# Swapping side chains on a nanobody against an AcrR family regulator

The target is an AcrR family transcriptional regulator from Frigoribacterium faeni. Its site is mostly helical, with nonpolar and aromatic side chains among charged ones.

Target sequence: MARWRSDTRERLQAAALHLYLSRGYDETTAADIAEAAEVTERTFFRHFADKREVLFDGREFLTTAFVDRVASAPSDAEPLAIIASALDGAAAFFAPERREWSRSRQRIIDANPALQERELLKLAGLAVEIAEALRTRGVEEPAATLSAQSCLTVFGVAFAAWVADGETRPFGDIARATLHELTRVTAGPDAR

Starting nanobody: QVQLVESGGGSVQAGGSLRLSCVASGDVILIHAMGWFRQAPGKEREGVAALDRFFGKTYYADSVKGRFTVSLDNAKNTVYLQMNSLKPEDTALYYCAAAELPKRKMLEPKNYDYWGQGTQVTVSA

A model of the two together, with the target as the first chain:
């Protein structure tokens, strides 16, 4: 067995992406994915609860990245600085080698309403967790909720830019620029 | 379908370097992996180096480890093979190949769906 062959979980993910793109999400079964990855269907279910979850693997790590940065921010940090730190934490999840995966994944999600609904539900859950982490730090409502929603708005705009055709900038750079733009968009005329 | 066009072959003295390029066009979104294969006269085609597009993993034949580097520019759909410290036994026709599906053996020619025409590399003693 060659030590440089793909990890089974990664082969299952790649096979799923290929089949979803070429055959369609609804037309692809877990058995099809397992066969394409040269493993058994039992092995597939050892890694994923169902074919949908292949596309949502590792979302717990993303949530943890946001929440840990919120929780660990200096006690005197302003909400904007906390959000910036949280976005930097998420940037580690979006390394350059993961961009092509993310591009392909997003095309599949965008083409399938049921997957879009699941993505939106998971993002809404993330916003709740960020707001709760902010409240635990003493940020009052509605500032905690507004800050969490602003963080996800910046994340969403930055991610869309990051997966756009021809984009080469690291996610963190895009996210920082996007956060800066949010502050400009929300500044009143009298702010300066 | 996918089309693959190699370039960068040529003649070089032992110890020299060459860089091969392969541009993929067509339905490139369906490609999981790209790789380099070679065939010396009288020999069977063998895997040299490959990479997967989604996870960035690279694979090398033992005979080229430390001397050859495979890389990918996803924006240009171009895979490169940097060949350093070339030896006469590296002389071969070098083929670019692409695979739609992941396989256990990324250096096995039968696992690749699309092939380029090949570019000659000649290393003189």
């Amino acid at each position: 067995m060659a030590r440089w062959r793909s990890d089974t979980r990664e082969r299952l993910q790649a096979a799923a992406l290929h089949l979803y793109l070429s055959r369609g999400y609804d037309e692809t079964t877990a058995a099809d994915i397992a066969e394409a990855a040269e493993v058994t269907e039992r092995t597939f279910f050892r890694h994923f609860a169902d074919k949908r979850e292949v596309l949502f693997d590792g979302r717990e790590f993303l949530t943890t990245a946001f929440v840990d940065r919120v929780a660990s921010a200096p006690s005197d940090a302003e909400p904007l600085a906390i959000i910036a730190s949280a976005l930097d934490g998420a940037a580690a999840f979006f390394a350059p080698e993961r961009r092509e995966w993310s591009r392909s994944r997003q095309r599949i999600i965008d083409a399938n309403p049921a997957l879009q609904e699941r993505e939106l539900l998971k993002l809404a859950g993330l916003a709740v967790e960020i707001a709760e982490a902010l409240r635990t730090r003493g940020v009052e409502e509605p500032a905690a909720t507004l800050s969490a929603q602003s963080c996800l708005t910046v994340f969403g705009v930055a991610f869309a830019a990051w997966v756009a055709d021809g984009e080469t900038r690291p996610f963190g750079d895009i996210a920082r620029a996007t956060l800066h733009e949010l502050t400009r968009v929300t500044a009143g005329p009298d702010a300066r | 379908q996918v089309q693959l066009v190699e370039s960068g072959g040529g003649s070089v003295q032992a110890g020299g370097s060459l860089r091969l390029s392969c541009v993929a066009s067509g339905d490139v979104i369906l490609i999981h992996a790209m790789g380099w294969f070679r065939q010396a006269p009288g020999k069977e085609r063998e895997g040299v180096a490959a990479l997967d597009r989604f996870f960035g993993k690279t694979y090398y034949a033992d005979s080229v480890k430390g001397r050859f580097t495979v890389s990918l520019d996803n924006a240009k759909n171009t895979v490169y093979l940097q060949m350093n410290s070339l030896k006469p036994e590296d002389t071969a026709l070098y083929y670019c190949a692409a695979a739609e599906l992941p396989k256990r053996k990324m250096l096995e020619p039968k696992n690749y769906d699309y092939w380029g025409q090949g570019t000659q590399v000649t290393v003189s003693a």

All structures and binding outcomes here are computed, and none is measured. Numbering runs sequentially along each chain, without an antibody scheme. Target residues are labelled as such, and all others belong to the nanobody. Each trial modifies the reference, the best design so far, which is initially the starting nanobody.

## Trial 1: I29A and L101V

Problem: How do I29A in CDR1 and L101V in CDR3 fare?

Solution: The variant underperforms badly in silico. In the reference, I29 touches target R107, and L101 lies against target H18 and A36. Both swaps shorten side chains, possibly leaving gaps, and the variant cannot be placed reliably.

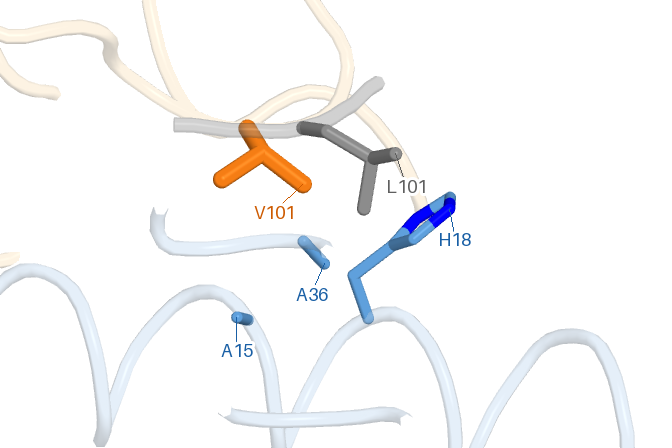
L101V near target A15, H18 and A36, with the old side chain gray, the new orange and target residues blue. In every panel, a dashed line is a polar contact in that particular model; the text goes by what most predictions agree on, which may be fewer bonds.

## Trial 2: L30Y and R104L

Problem: What follows from L30Y in CDR1 and R104L in CDR3?

Solution: This is a far poorer predicted binder, with an uncertain position. In the reference, L30 touches target L21 and S22, and its backbone hydrogen-bonds to target H18. Tyrosine may crowd that spot. Leucine at 104 removes a positive charge near target R11 but cannot keep arginine's hydrogen bond to the target E38 backbone.

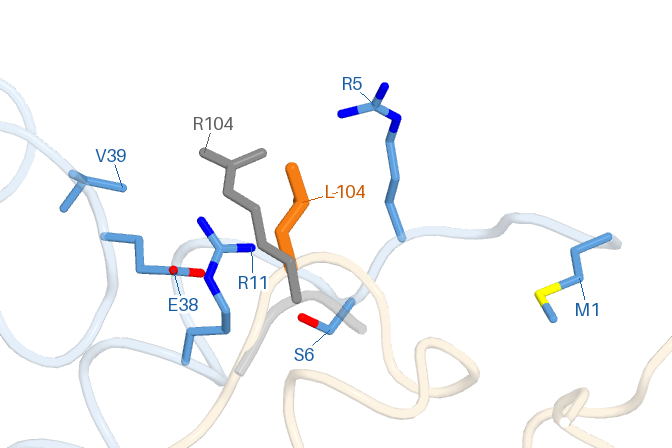
R104L near target R11 and E38.

## Trial 3: F54Y and F55W

Problem: How does CDR2 respond to F54Y and F55W?

Solution: Predicted binding is about level with the reference, which stays. Y54 keeps phenylalanine's contacts with target L17, E100 and W101, adding A14. W55 retains target E10 and W101 but trades R98 for Q13. Both positions seem to accommodate larger aromatics.

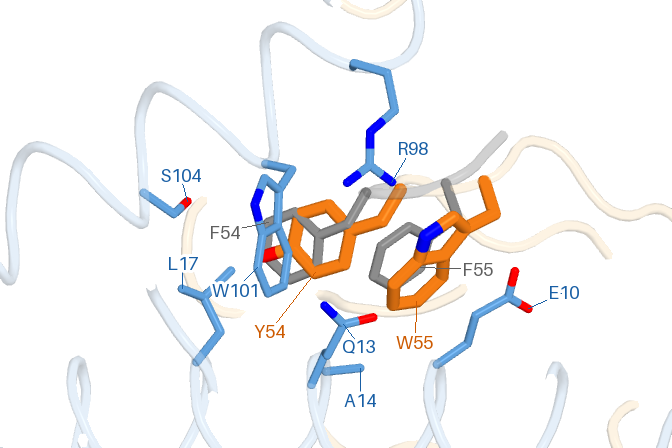
F54Y and F55W near target E10, Q13, L17 and W101.

## Trial 4: I29F and F54V

Problem: What happens with I29F and F54V?

Solution: The pair falls far below the reference in silico and yields no dependable complex. Valine probably cannot cover target L17 and W101 as F54 does, although a ring at 29 could also fit poorly beside target R107.

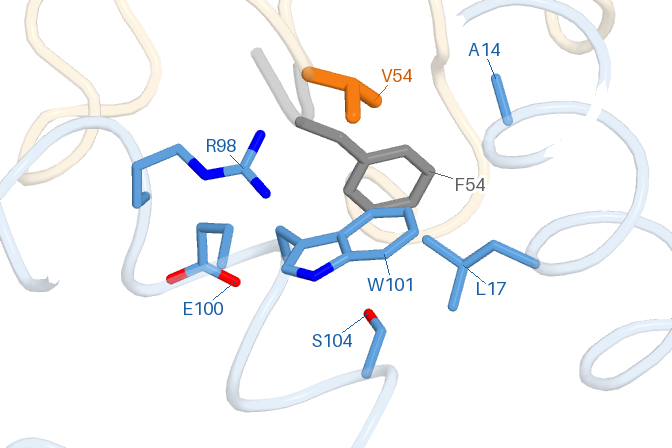
F54V near target L17, E100 and W101.

## Trial 5: Y59A and P102W

Problem: What do Y59A in CDR2 and P102W in CDR3 do?

Solution: They make a much poorer predicted binder, whose placement is unresolved. Y59 has no lasting target contact, whereas P102 nestles against target R11, A14 and A15. Tryptophan may be too bulky there, though losing Y59 could matter indirectly.

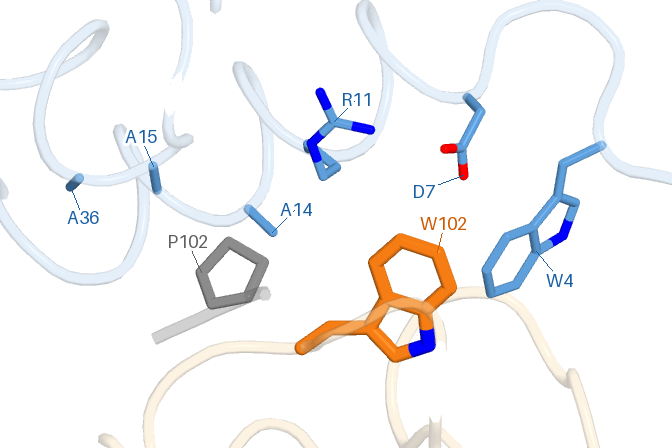
P102W near target R11, A14 and A15.

## Trial 6: L30F and L101E

Problem: How do L30F and L101E compare with the reference?

Solution: They underperform heavily in silico, leaving no trustworthy arrangement. Both original leucines meet target H18. Phenylalanine changes the shape offered to target L21, while glutamate may pay for burying charge beside target A36.

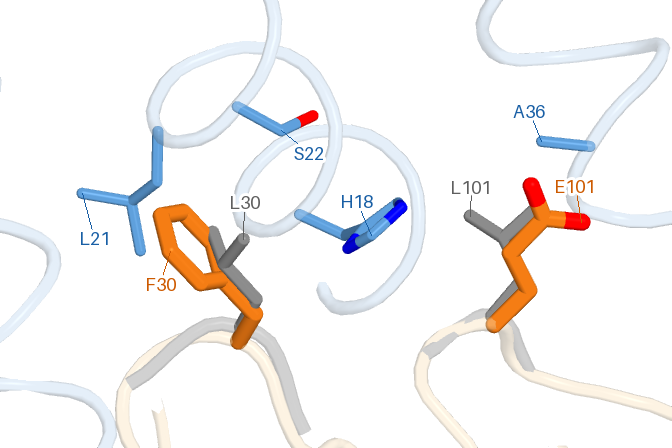
L30F and L101E near target H18, L21, S22 and A36.

## Trial 7: F54Y and K103H

Problem: What results from F54Y with K103H in CDR3?

Solution: The variant outperforms the reference in silico and replaces it. Y54 adds contact with target A14 and a hydrogen bond to target S104. Where K103 only grazes target R11 and E38, H103 hydrogen-bonds to E38. F55 also reaches target Q13. The new polar contacts plausibly help, but neither swap is tested alone.

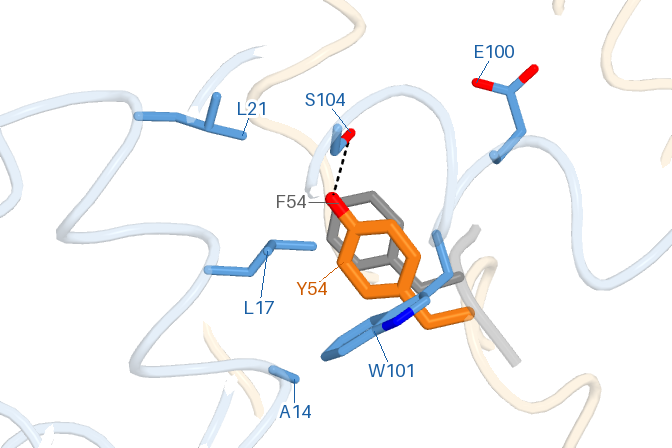
F54Y near target A14, L17, W101 and S104.

## Trial 8: Y59I and L101I

Problem: Where do Y59I and L101I leave the design?

Solution: It becomes a far poorer predicted binder, without a credible binding position. Isoleucine matches leucine's size but branches nearer the backbone, which may spoil the fit against target H18 and A36. Y59 lacks steady target contact, yet its replacement could contribute.

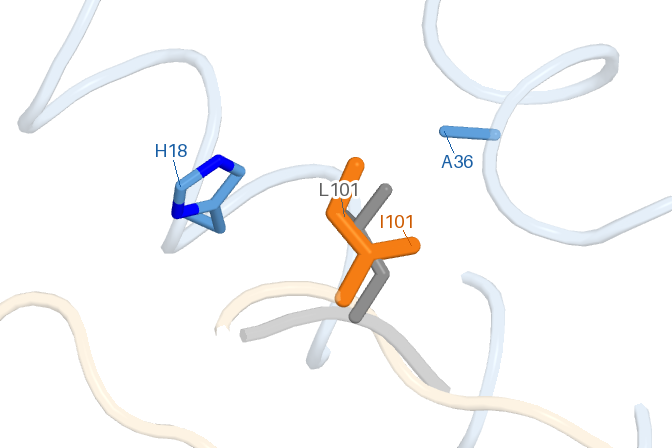
L101I near target H18 and A36.

## Trial 9: R53Q and F55N

Problem: What is the effect of R53Q and F55N in CDR2?

Solution: The design underperforms sharply in silico, and its placement is unclear. Neutral glutamine cannot reproduce R53's salt bridge to target E100. Asparagine lacks the ring that F55 rests against target E10, Q13 and W101. Either loss could be responsible.

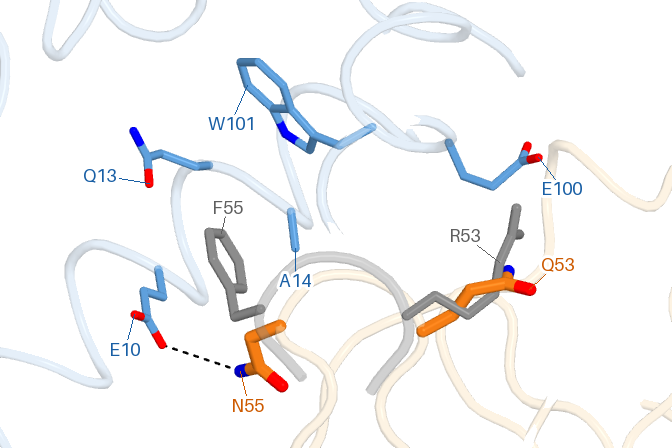
F55N and R53Q near target E10, Q13, E100 and W101.

## Trial 10: H32F and R104K

Problem: How do H32F in CDR1 and R104K perform?

Solution: They give a better predicted binder, and both carry forward. F32 keeps histidine's contact with target A14, and its nonpolar ring may suit that methyl group. K104 retains the backbone hydrogen bond to target E38, adds another to that residue's backbone, and lies against target R11 and E38. The gain comes despite a remaining like charge near target R11 and the loss of Y54's bond to target S104.

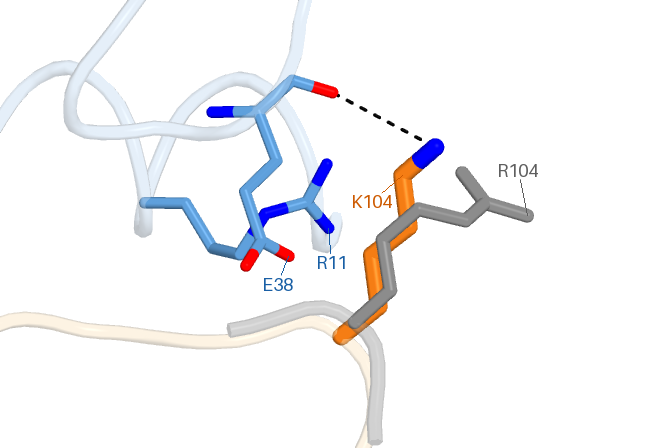
R104K near target R11 and E38.

## Trial 11: L30S and L101S

Problem: What comes of L30S and L101S?

Solution: The variant trails far behind in silico and cannot be positioned with confidence. Small, polar serines probably leave uncovered the surface that the leucines occupy around target A15, H18, L21 and A36.

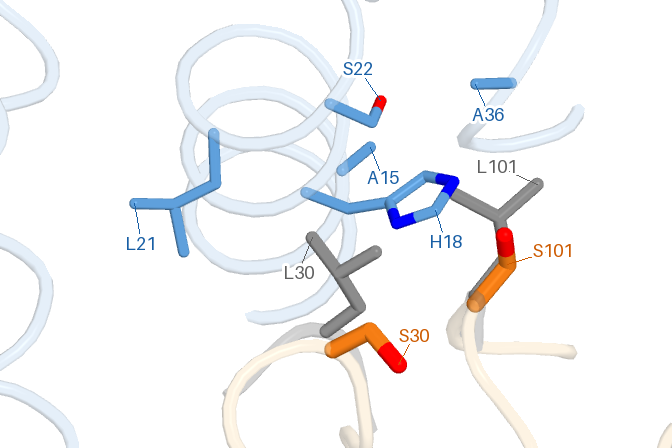
L101S and L30S near target A15, H18, L21 and A36.

## Trial 12: F32Y and D52E

Problem: What do F32Y and the CDR2 swap D52E bring?

Solution: Predicted binding is essentially unchanged, so neither is kept. Y32 touches target A14 as F32 does, and neither acid at 52 holds a target contact. The added hydroxyl and longer acid appear tolerated.

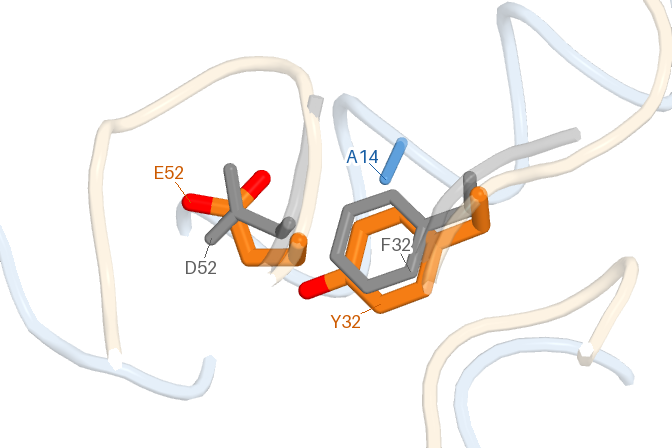
F32Y and D52E, with target A14.

## Trial 13: G56A and Y112W

Problem: How do G56A in CDR2 and Y112W in CDR3 fare?

Solution: Together they outperform the reference in silico, and both are kept. A56 touches target E97, where glycine has no steady contact, and Y54 regains its hydrogen bond to target S104. Neither aromatic at 112 consistently meets the target, so contacts cannot explain any contribution from it.

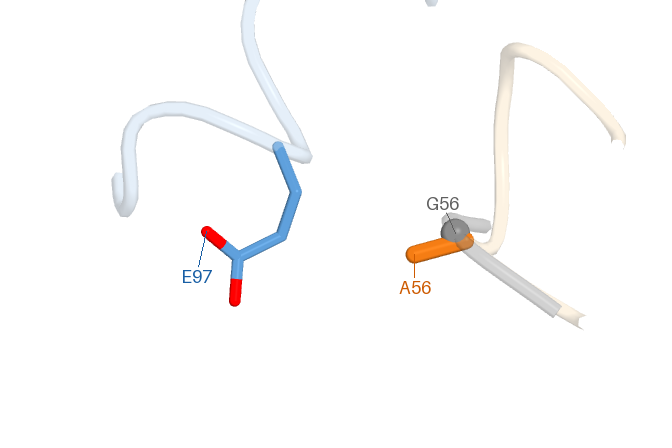
G56A beside target E97.

## Trial 14: F32L and Y54D

Problem: What happens with F32L and Y54D?

Solution: The result is a much poorer predicted binder with no reliable placement. Leucine removes the ring beside target A14. Aspartate gives up Y54's broad contact with target A14, L17, E100, W101 and S104, and may be repelled by target E100.

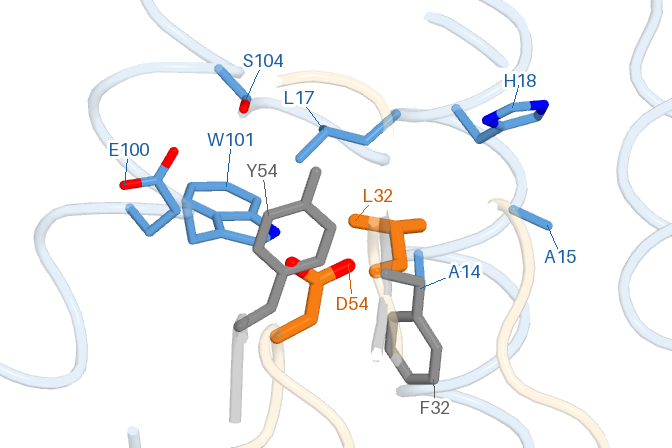
Y54D and F32L near target A14, L17, E100 and W101, with the variant laid onto the earlier design's pose.

## Trial 15: L30P and L101M

Problem: How does the design respond to L30P and L101M?

Solution: It underperforms by a wide margin in silico. P30 only brushes target H18, losing leucine's backbone hydrogen bond and contacts with target L21 and S22. I29 also loses target L21. M101 keeps target H18 and A36 but exchanges A15 for L19. Rigid proline may distort CDR1, although methionine could share the cost.

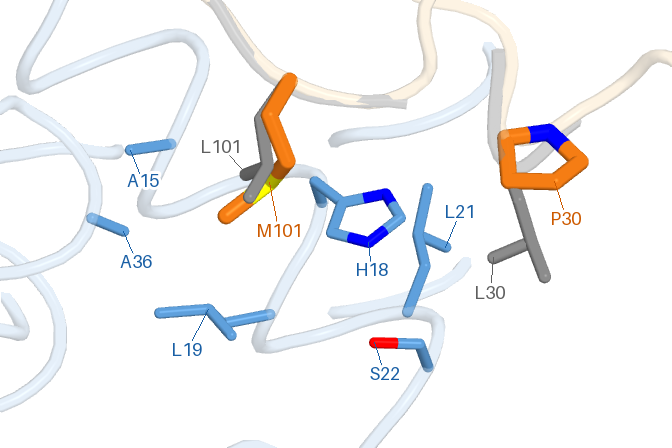
L101M and L30P near target H18, L19, L21 and A36.

## The final design

The best design comes from trial 13 and carries H32F, F54Y, G56A, K103H, R104K and Y112W. It is a far better predicted binder than the start, with a confidently modelled interface.

Final sequence: QVQLVESGGGSVQAGGSLRLSCVASGDVILIFAMGWFRQAPGKEREGVAALDRYFAKTYYADSVKGRFTVSLDNAKNTVYLQMNSLKPEDTALYYCAAAELPHKKMLEPKNWDYWGQGTQVTVSA

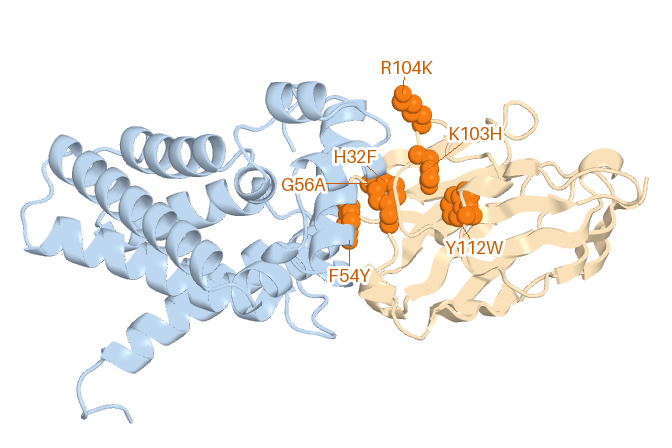
The final complex, with the target pale blue, the nanobody pale orange and side chains differing from the start as orange spheres.

## What this target wants

The predictions favor aromatic rings at 32, against target A14, and at 54 and 55, against target W101. Tyrosine at 54 can also hydrogen-bond to target S104. They favor keeping I29, L30, L101 and compact P102 along the target surface around A15, H18, L21 and A36. Every variant altering either leucine fares far worse, although each carries two swaps.

Polar contacts complete the modelled interface: R53 pairs with target E100, K57 with target D7 and E10, and H103 and K104 hydrogen-bond to target E38. A56 adds a small contact with target E97.

With paired swaps leaving individual causes uncertain, the predictions argue against reshaping the leucines, enlarging 102, replacing the rings with small or charged side chains, and removing the positive charge at 53 or 104.